The target was the J domain-containing protein from Nitrospinota.

Target sequence: MEQYFEILKLKPGASIEDVKRAYKAQVKVWHPDRFPSESPQLQKKAHEMFQKITAAYKKISDSHTTQKFSEASGWKGKSTRYTRASRKSTPPSEPHSQEPESVPGFATRVWPNGDKYEGQVFQDQMHGRGIFTSSQGYVYTGEFKYGKPHGLGKLVYDNGDHYEGGFINDMLHGKGKYHYANGDRYQGDFQNDLPHGQGVYILVNGNIYSGLWENGGLVS

Starting binder: MREGETRGEYNVRQSRKHQIVRALTFLIYDLYDAKEATGDDELAEELQEAIEALERIRDRVAAL

This is the structural model for those sequences.
């Protein structure tokens, strides 16, 4: 049983509600459709992880059905960690960062404006894999570091724009592919959310503009 | 979208709008965290006022 909790990034003894939440979040992160189609290695890894998390969830759920008649606990950790995070009355291990691979917890956070995060957390920040849903009409699925999109991810806007690729501190950065709502596409380098570096812009009619980009414009 | 705007100009303008909306979103979250962490009631009230103002600005920018 312990290995199945580990696959879901949970401690043994996590509540079934926490297990369900972790499973749903990891399915959304690892679903093959969340990875760039031009990266077969990532899609294969996502498929393998999807199978592993599904099997782990099933094993834990089957065990919970057997157990439920024997006890009734059930509520999961909430904001109390924030208040007990002020265990800073004795700040024992927070500066103890030489153990940065503490297993990330899992959380759902809803802000008063309706924004939502579902995914891994570290030190009460979005960190690891997760899904952020904005009330302003966008969804980010992918990696987070210290409260922000950072690493590989997918960003989808209600207007039909979407991006797959690298992020640094919530900005499109590095290699990526942007699909514009009008059907045009850009594939190449990004910096500060715009085409910047070598890249290819492909019009919906098939015409191509290739070269060096700066601040969203072709310069040579 | 706008009269006389090229395809590229429209795309840049949309990308800048998206950038501003996301940047304000994460600033607002940092302010919520600061508000909950402070023991200073006056600062917490000031942070709440700033959050509300930034949310209004974000909504207006998103609607452009």
């Amino acid at each position: 049983m312990e290995q199945y909790f580990e696959i879901l990034k949970l401690k043994p003894g996590a509540s079934i509600e926490d297990v369900k939440r972790a499973y749903k979040a990891q399915v959304k992160v690892w679903h093959p459709d969340r990875f760039p189609s031009e990266s077969p290695q990532l899609q294969k890894k996502a498929h393998e992880m999807f199978q592993k998390i599904t099997a782990a969830y099933k094993k834990i759920s089957d065990s919970h059905t057997t157990q439920k008649f024997s006890e009734a606990s059930g509520w999961k950790g909430k904001s109390t960690r924030y208040t007990r995070a002020s265990r800073k009355s004795t700040p024992p291990s927070e500066p103890h960062s030489q153990e940065p691979e503490s297993v990330p917890g899992f959380a759902t956070r809803v802000w008063p404006n309706g924004d939502k995060y579902e995914g891994q957390v570290f030190q009460d920040q979005m960190h690891g894999r997760g899904i952020f849903t904005s009330s302003q009409g966008y969804v980010y699925t992918g990696e987070f570091k210290y409260g922000k999109p950072h690493g590989l991810g997918k960003l989808v806007y209600d207007n039909g724009d979407h991006y797959e690729g690298g992020f640094i501190n919530d900005m499109l950065h590095g290699k990526g592919k942007y699909h514009y709502a009008n059907g045009d596409r850009y594939q190449g380098d990004f910096q500060n959310d715009l085409p910047h570096g070598q890249g290819v812009y492909i019009l919906v009619n098939g015409n191509i503009y290739s070269g060096l980009w700066e601040n969203g414009g072709l310069v040579s | 979208m706008r009269e006389g705007e090229t395809r590229g100009e429209y795309n840049v303008r949309q990308s800048r709008k998206h950038q501003i909306v996301r940047a304000l979103t994460f600033l607002i979250y940092d302010l919520y965290d600061a508000k909950e962490a402070t023991g200073d009631d006056e600062l917490a009230e000031e942070l709440q006022e700033a959050i509300e103002a930034l949310e209004r600005i974000r909504d207006r920018v998103a609607a452009l």

Every structure and outcome here was computed, and none was confirmed by experiment.

With the binder's arginine 7 and arginine 58 both swapped to glutamine, predicted binding stayed about the same. The arginines had formed salt bridges with the target's Asp184 and Asp115, respectively, while the glutamines hydrogen-bonded to its Asn182 and Gln136. Those neutral bonds may have made up for the lost charge pairs. The starting binder remained the parent sequence, the base for further swaps.

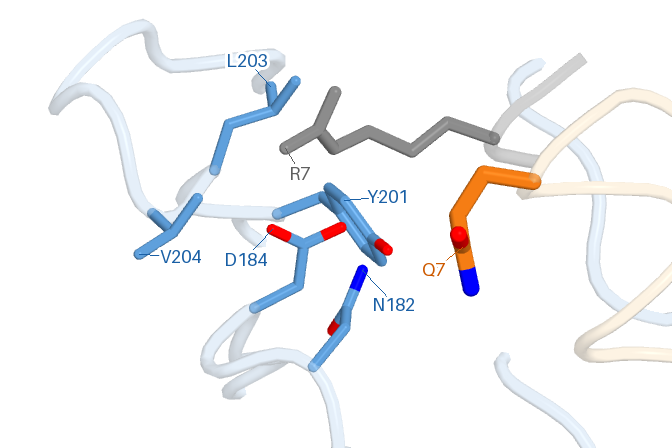
Arginine 7 to glutamine, with the old side chain gray, the new one orange, and target residues including Asn182, Asp184 and Leu203 blue. Each close-up shows one of several predicted models, with close polar atoms joined by dashes; a bond that most other predictions lack is treated as absent in the text.

Swapping histidine 18 to leucine and tyrosine 32 to tryptophan was worth a look, because it severely impaired predicted binding. His18 had rested against the target's Tyr157 and hydrogen-bonded to Asp161, while Tyr32 lay on the target's Trp111 and Pro112. Leucine cannot supply that bond, and tryptophan needs more room, but the variant could not be placed reliably, so both explanations remained guesses.

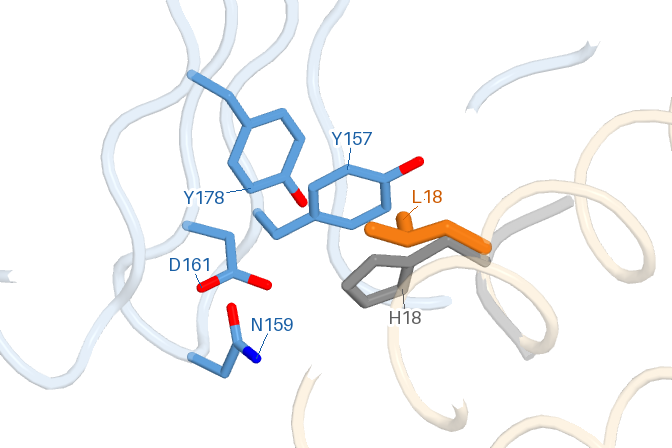
Histidine 18 to leucine, overlaid on the parent's pose beside target Tyr157 and Asp161.

Valine 21 to histidine in the first helix, paired with alanine 62 to glutamine in the second, weakened modelled binding. Position 21 traded the target's Gln136 for Tyr138, while Gln62 only grazed the surface. The binder shifted, and its His18 lost the hydrogen bond to target Asp161, suggesting that part of the cost arose away from the swaps.

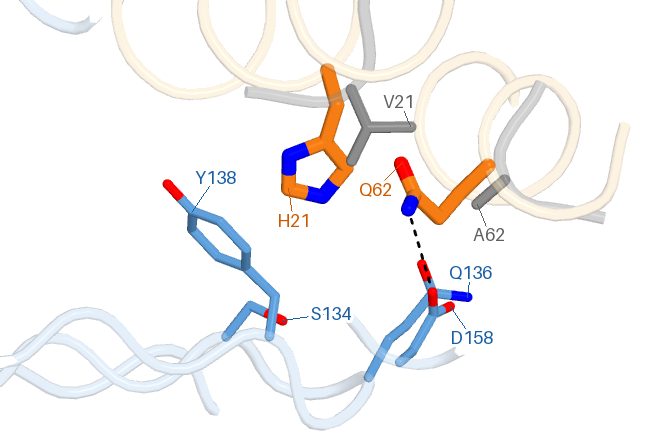
Valine 21 to histidine and alanine 62 to glutamine, near target Gln136, Tyr138 and Asp158.

By prediction, threonine 25 to serine and aspartate 59 to alanine made binding stronger. Both gave up contacts, Thr25 with the target's Phe132 and Asp59 through a hydrogen bond to its Gln136. Yet the binder's Glu55 and Ala62 now settled against target Asn113 and Gln136, so the smaller side chains may have let the second helix sit closer. This variant became the parent sequence.

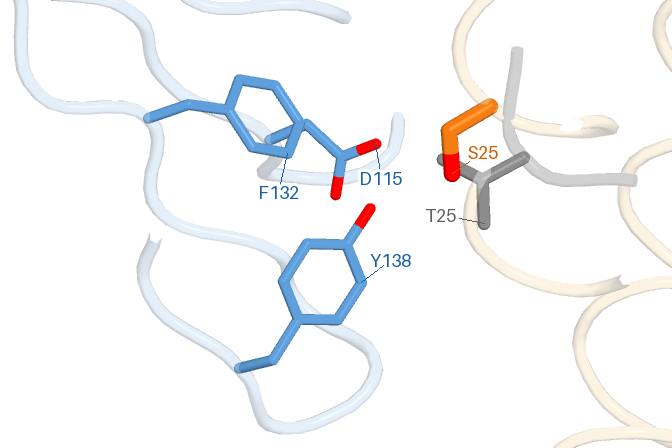
Threonine 25 to serine, beside target Asp115, Phe132 and Tyr138.

Asparagine 11 to tyrosine with histidine 18 to arginine left the binder, as modelled, neither tighter nor looser. Tyr11 kept asparagine's contact with the target's Tyr180 and hydrogen-bonded to Asn182 and Asp184 instead of Tyr201. Arg18 stayed against the target's Tyr157, forming a salt bridge with Asp161 and a hydrogen bond to Tyr178. The richer-looking network brought no clear gain, and neither swap was kept.

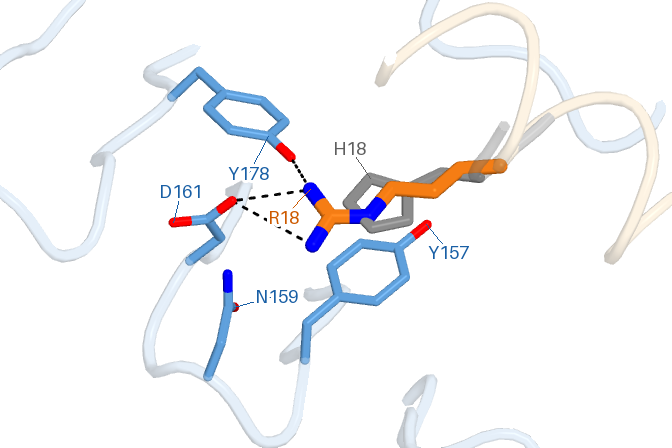
Histidine 18 to arginine, among target Tyr157, Asp161 and Tyr178.

Following serine 25 to threonine and arginine 58 to lysine, the predicted complex was less stable. Thr25 regained the target's Phe132, and Lys58 preserved the salt bridge to its Asp115, but the binder's Tyr32 slipped off target Trp111. The result fitted a preference for serine at 25, although the shorter reach of lysine could also have mattered.

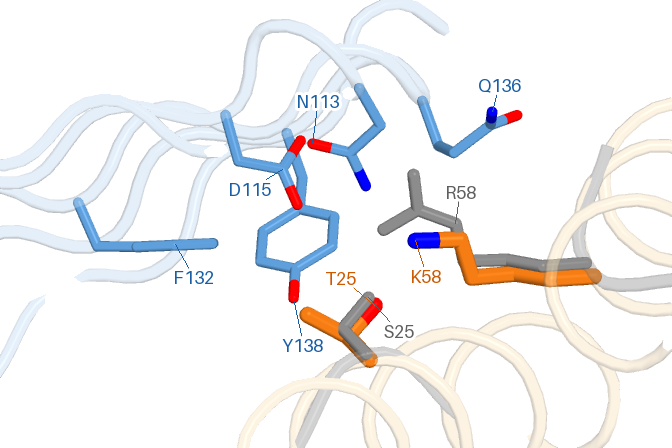
Serine 25 to threonine and arginine 58 to lysine, overlaid in the variant's pose near target Asp115, Phe132 and Gln136.

When glutamine 19 to tyrosine and alanine 23 to valine were applied, the computed hold on the target weakened. Tyr19 lay against the target's Met171 and Asp193 but lacked glutamine's hydrogen bond to the latter. Val23, like alanine, only brushed target Asp170. Extra bulk may have been a poor match for this acidic patch.

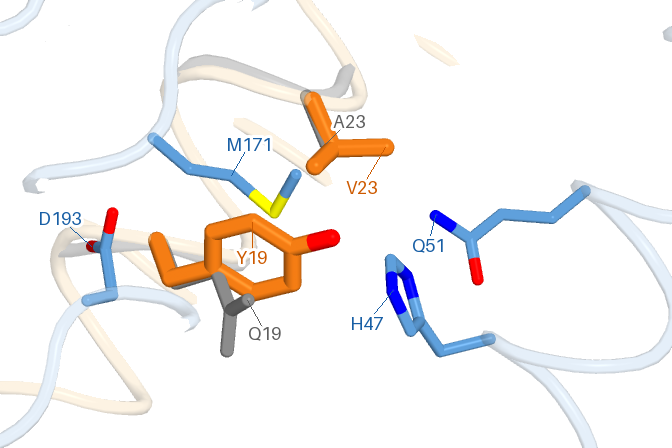
Glutamine 19 to tyrosine and alanine 23 to valine, overlaid in the variant's pose with target Met171 and Asp193.

Arginine 7 to serine with glutamine 19 to alanine deserved attention, because it improved predicted binding. Ser7 replaced arginine's salt bridge to target Asp184 with a hydrogen bond and let go of Tyr201 and Leu203. Ala19 still touched target Asp193, without a hydrogen bond. Meanwhile, the binder's Asn11 gained hydrogen bonds to target Asn182 and Asp184, perhaps because shorter side chains let the helix reseat. Both swaps entered the parent sequence.

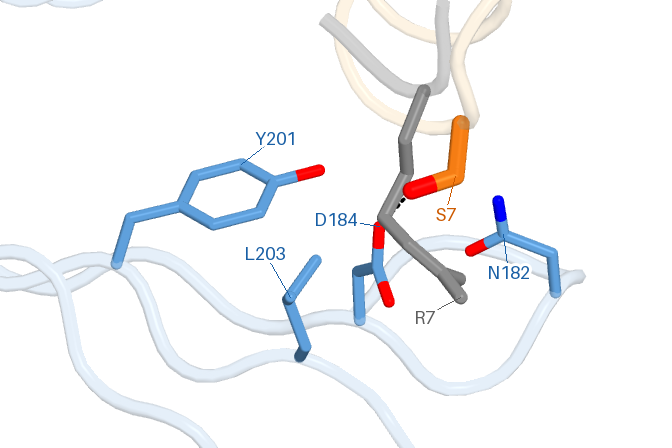
Arginine 7 to serine, overlaid in the variant's pose near target Asn182, Asp184, Tyr201 and Leu203.

Two first-helix swaps, isoleucine 20 to tyrosine and alanine 23 to isoleucine, weakened computed binding. Position 20 had no lasting contact with the target in either form, and position 23 stayed at the fringe of target Asp170. The binder moved, but the contacts did not explain the loss.

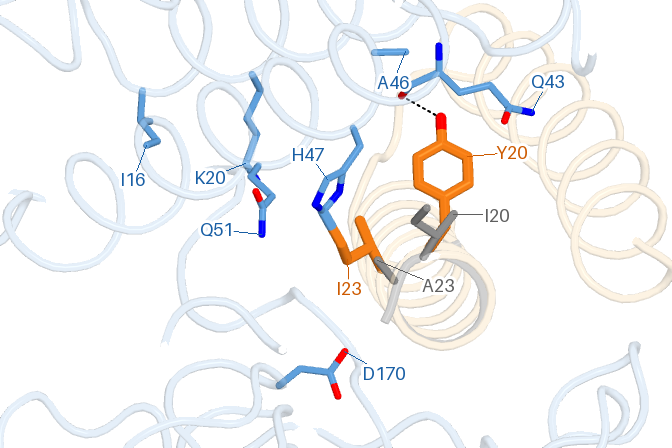
Isoleucine 20 to tyrosine and alanine 23 to isoleucine, with target residues including His47, Gln51 and Asp170.

In the prediction, serine 7 to tyrosine alone made binding weaker. The ring leaned on the target's Asn182, serine's hydrogen bond to Asp184 disappeared, and the binder's Asn11 lost its own bond to Asn182. A large aromatic group apparently disturbed a polar network that serine had fitted into.

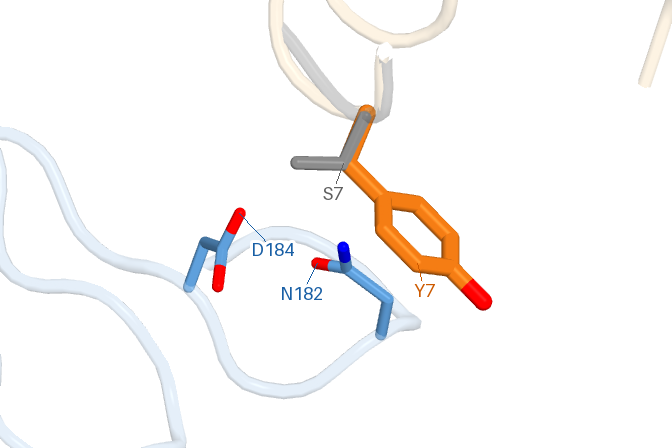
Serine 7 to tyrosine, overlaid in the variant's pose beside target Asn182 and Asp184.

Serine 7 to glutamine and asparagine 11 to glycine were predicted to give a far looser binder. Gln7 hydrogen-bonded to target Asn182 instead of Asp184. Gly11, having no side chain, lost the bonds to target Asn182, Asp184 and Tyr201 and scarcely reached Tyr180. Glycine also tends to destabilize helices, making it the likelier culprit, though it was not tested alone.

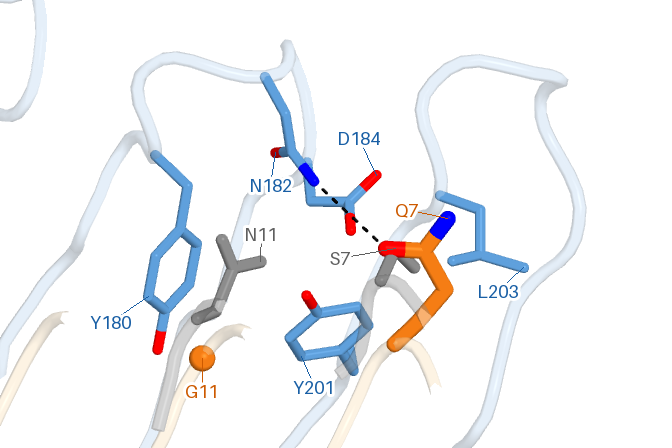
Serine 7 to glutamine and asparagine 11 to glycine, overlaid in the variant's pose near target Tyr180, Asn182, Asp184 and Tyr201.

After asparagine 11 to leucine and alanine 34 to methionine, the modelled complex was much less stable. Leucine, close to asparagine in size, kept the target's Tyr180 and reached Pro195 and Gly216, but its side chain could form no hydrogen bonds. Position 34 made no consistent contact before or after. The simplest reading was that greasy packing could not replace the polar bonds at 11.

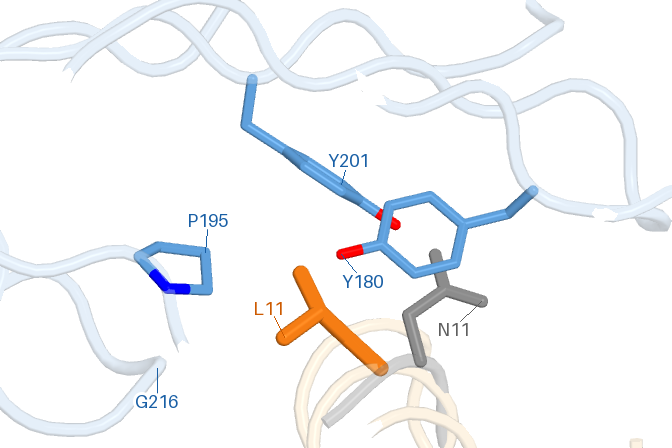
Asparagine 11 to leucine, overlaid in the variant's pose among target Tyr180, Pro195, Tyr201 and Gly216.

Once aspartate 33 was swapped to glutamine, predicted binding strengthened. Asp33 had paired with target Arg109 in the starting design but had no stable partner in the current parent. Gln33, longer and uncharged, hydrogen-bonded to the backbone of target Asp124, and losing a negative charge near that acidic residue may also have helped. As the pose adjusted, the binder's Ser25 met target Phe132 and its Ala23 backbone bonded to target Asp170, while its Tyr29 left target Asp115. This variant became the parent sequence.

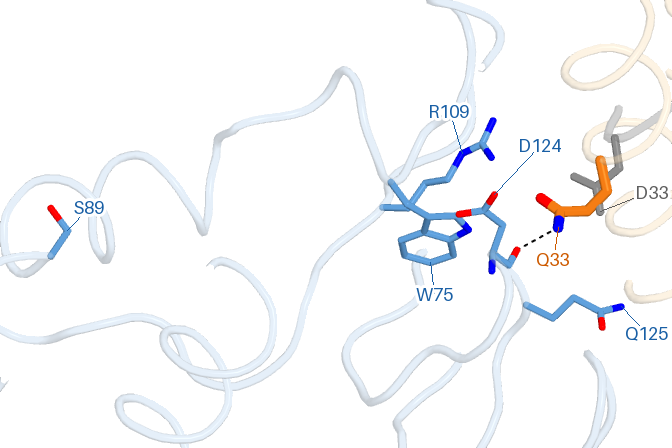
Aspartate 33 to glutamine, near target Arg109, Asp124 and Gln125.

Tyrosine 32 to isoleucine merited a look, because it impaired modelled binding. Tyrosine had covered the target's Trp111 and Pro112, whereas isoleucine reached only Trp111. The binder's Tyr29 also lost its hydrogen bond to the backbone of target Met126 and its contact with Gly147. A flat ring probably suited this tryptophan and proline surface better than a short, branched chain.

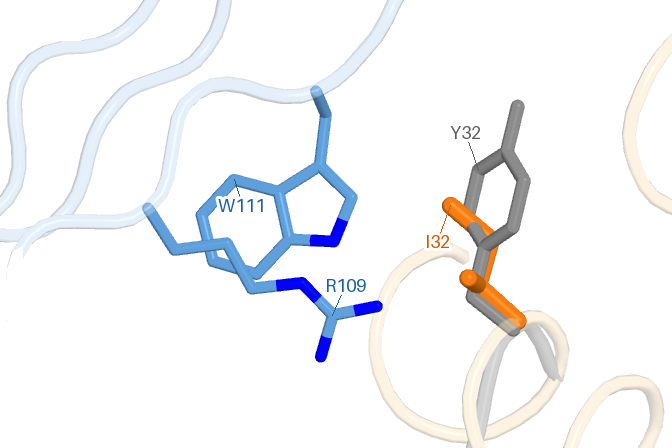
Tyrosine 32 to isoleucine, overlaid in the variant's pose beside target Arg109 and Trp111.

The neighbouring swaps histidine 18 to tyrosine and alanine 19 to arginine weakened predicted binding. Tyr18 stayed on the target's Tyr157 but hydrogen-bonded to Asn159 instead of Asp161, and Arg19 gained a salt bridge with target Asp193. Bonds from the binder's Asn11 and Ala23 to target Asn182 and Asp170 were lost, which may have outweighed the new charge pair.

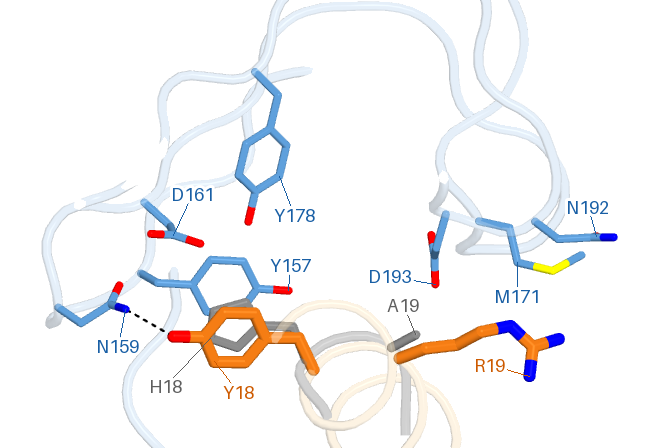
Histidine 18 to tyrosine and alanine 19 to arginine, near target Tyr157, Asn159, Asp161 and Asp193.

As computed, alanine 62 to isoleucine made binding weaker. Either side chain rested on the target's Gln136, but with isoleucine the binder's Arg58 lost a hydrogen bond to target Ser135. The overall pose held, so local crowding one helical turn from Arg58 was a plausible cause.

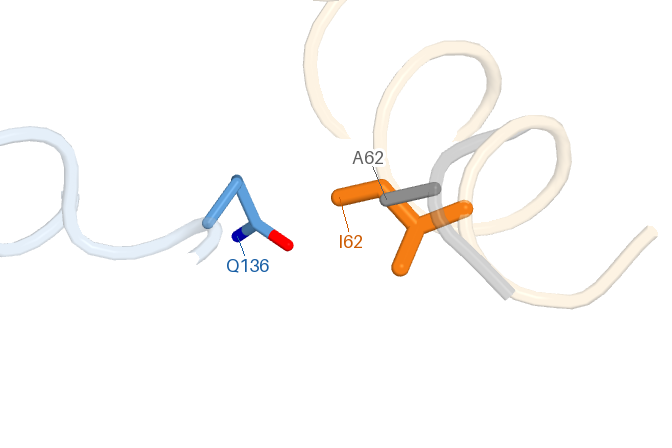
Alanine 62 to isoleucine, beside target Gln136.

Serine 7 to phenylalanine with phenylalanine 26 to valine was expected to make a much looser binder than the parent sequence. Phe7 touched the target's Tyr201 and Leu203 but could not hydrogen-bond to Asp184. Phe26 had nestled among the target's Met126, Phe132, Pro149 and Asp170, while valine reached only Lys148 and Asp170. The variant probably suffered from both a disturbed polar network and an underfilled hydrophobic patch.

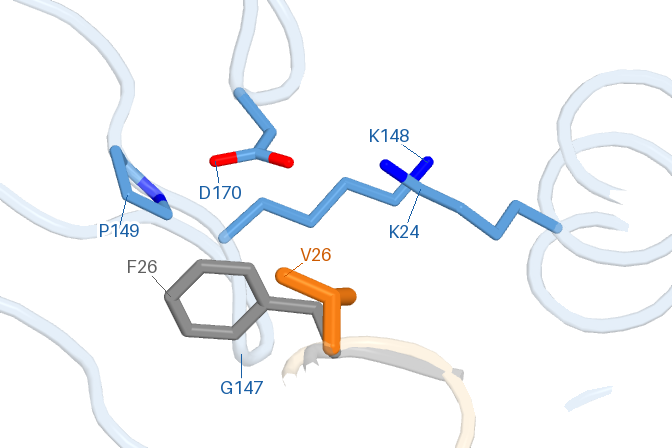
Phenylalanine 26 to valine, overlaid in the variant's pose near target Lys148, Pro149 and Asp170.

The best design carried arginine 7 to serine, glutamine 19 to alanine, threonine 25 to serine, aspartate 33 to glutamine and aspartate 59 to alanine. It was predicted to bind far better than the starting binder, with a confidently modelled interface.

Final binder: MREGETSGEYNVRQSRKHAIVRALSFLIYDLYQAKEATGDDELAEELQEAIEALERIRARVAAL

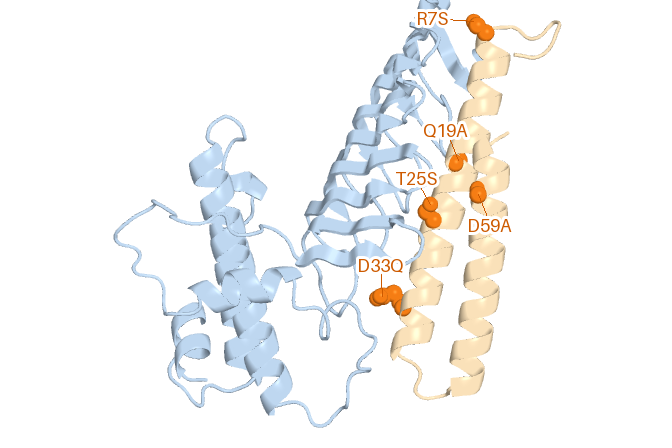
The final complex, with the target pale blue, the binder pale orange, and side chains that differ from the start as orange spheres.

Overall, the predictions favored a binder whose first helix carried most of the interface, with polar side chains at one end and aromatic ones toward the other. At the polar end, they preferred a small hydrogen-bonding residue at 7 and a side chain at 11 able to bond with the target's Asn182 and Asp184. Asparagine served there, and tyrosine was tolerated in a paired swap. Midway along, histidine or arginine at 18 bonded to target Asp161, while the binder's Arg22, never varied, formed salt bridges with target Asp170 and Asp193.

Farther on, the favored design set Phe26, Tyr29 and Tyr32 against the surface formed by the target's Met126, Phe132, Pro149, Trp111 and Pro112, and used a neutral glutamine at 33 to reach the target's backbone. On the second helix, Glu55 and Arg58 met target Asn113 and Asp115. Small residues fared best at binder positions 19, 23, 25, 59 and 62, although only 62 was tested alone.

The predictions argued against aromatic bulk at 7, side chains unable to hydrogen-bond at 11 or 18, and branched aliphatic replacements for the rings at 26 and 32, with the cleanest evidence at 7 and 32. They also gave little reward for a larger side chain that won a contact of its own while hydrogen bonds elsewhere were lost.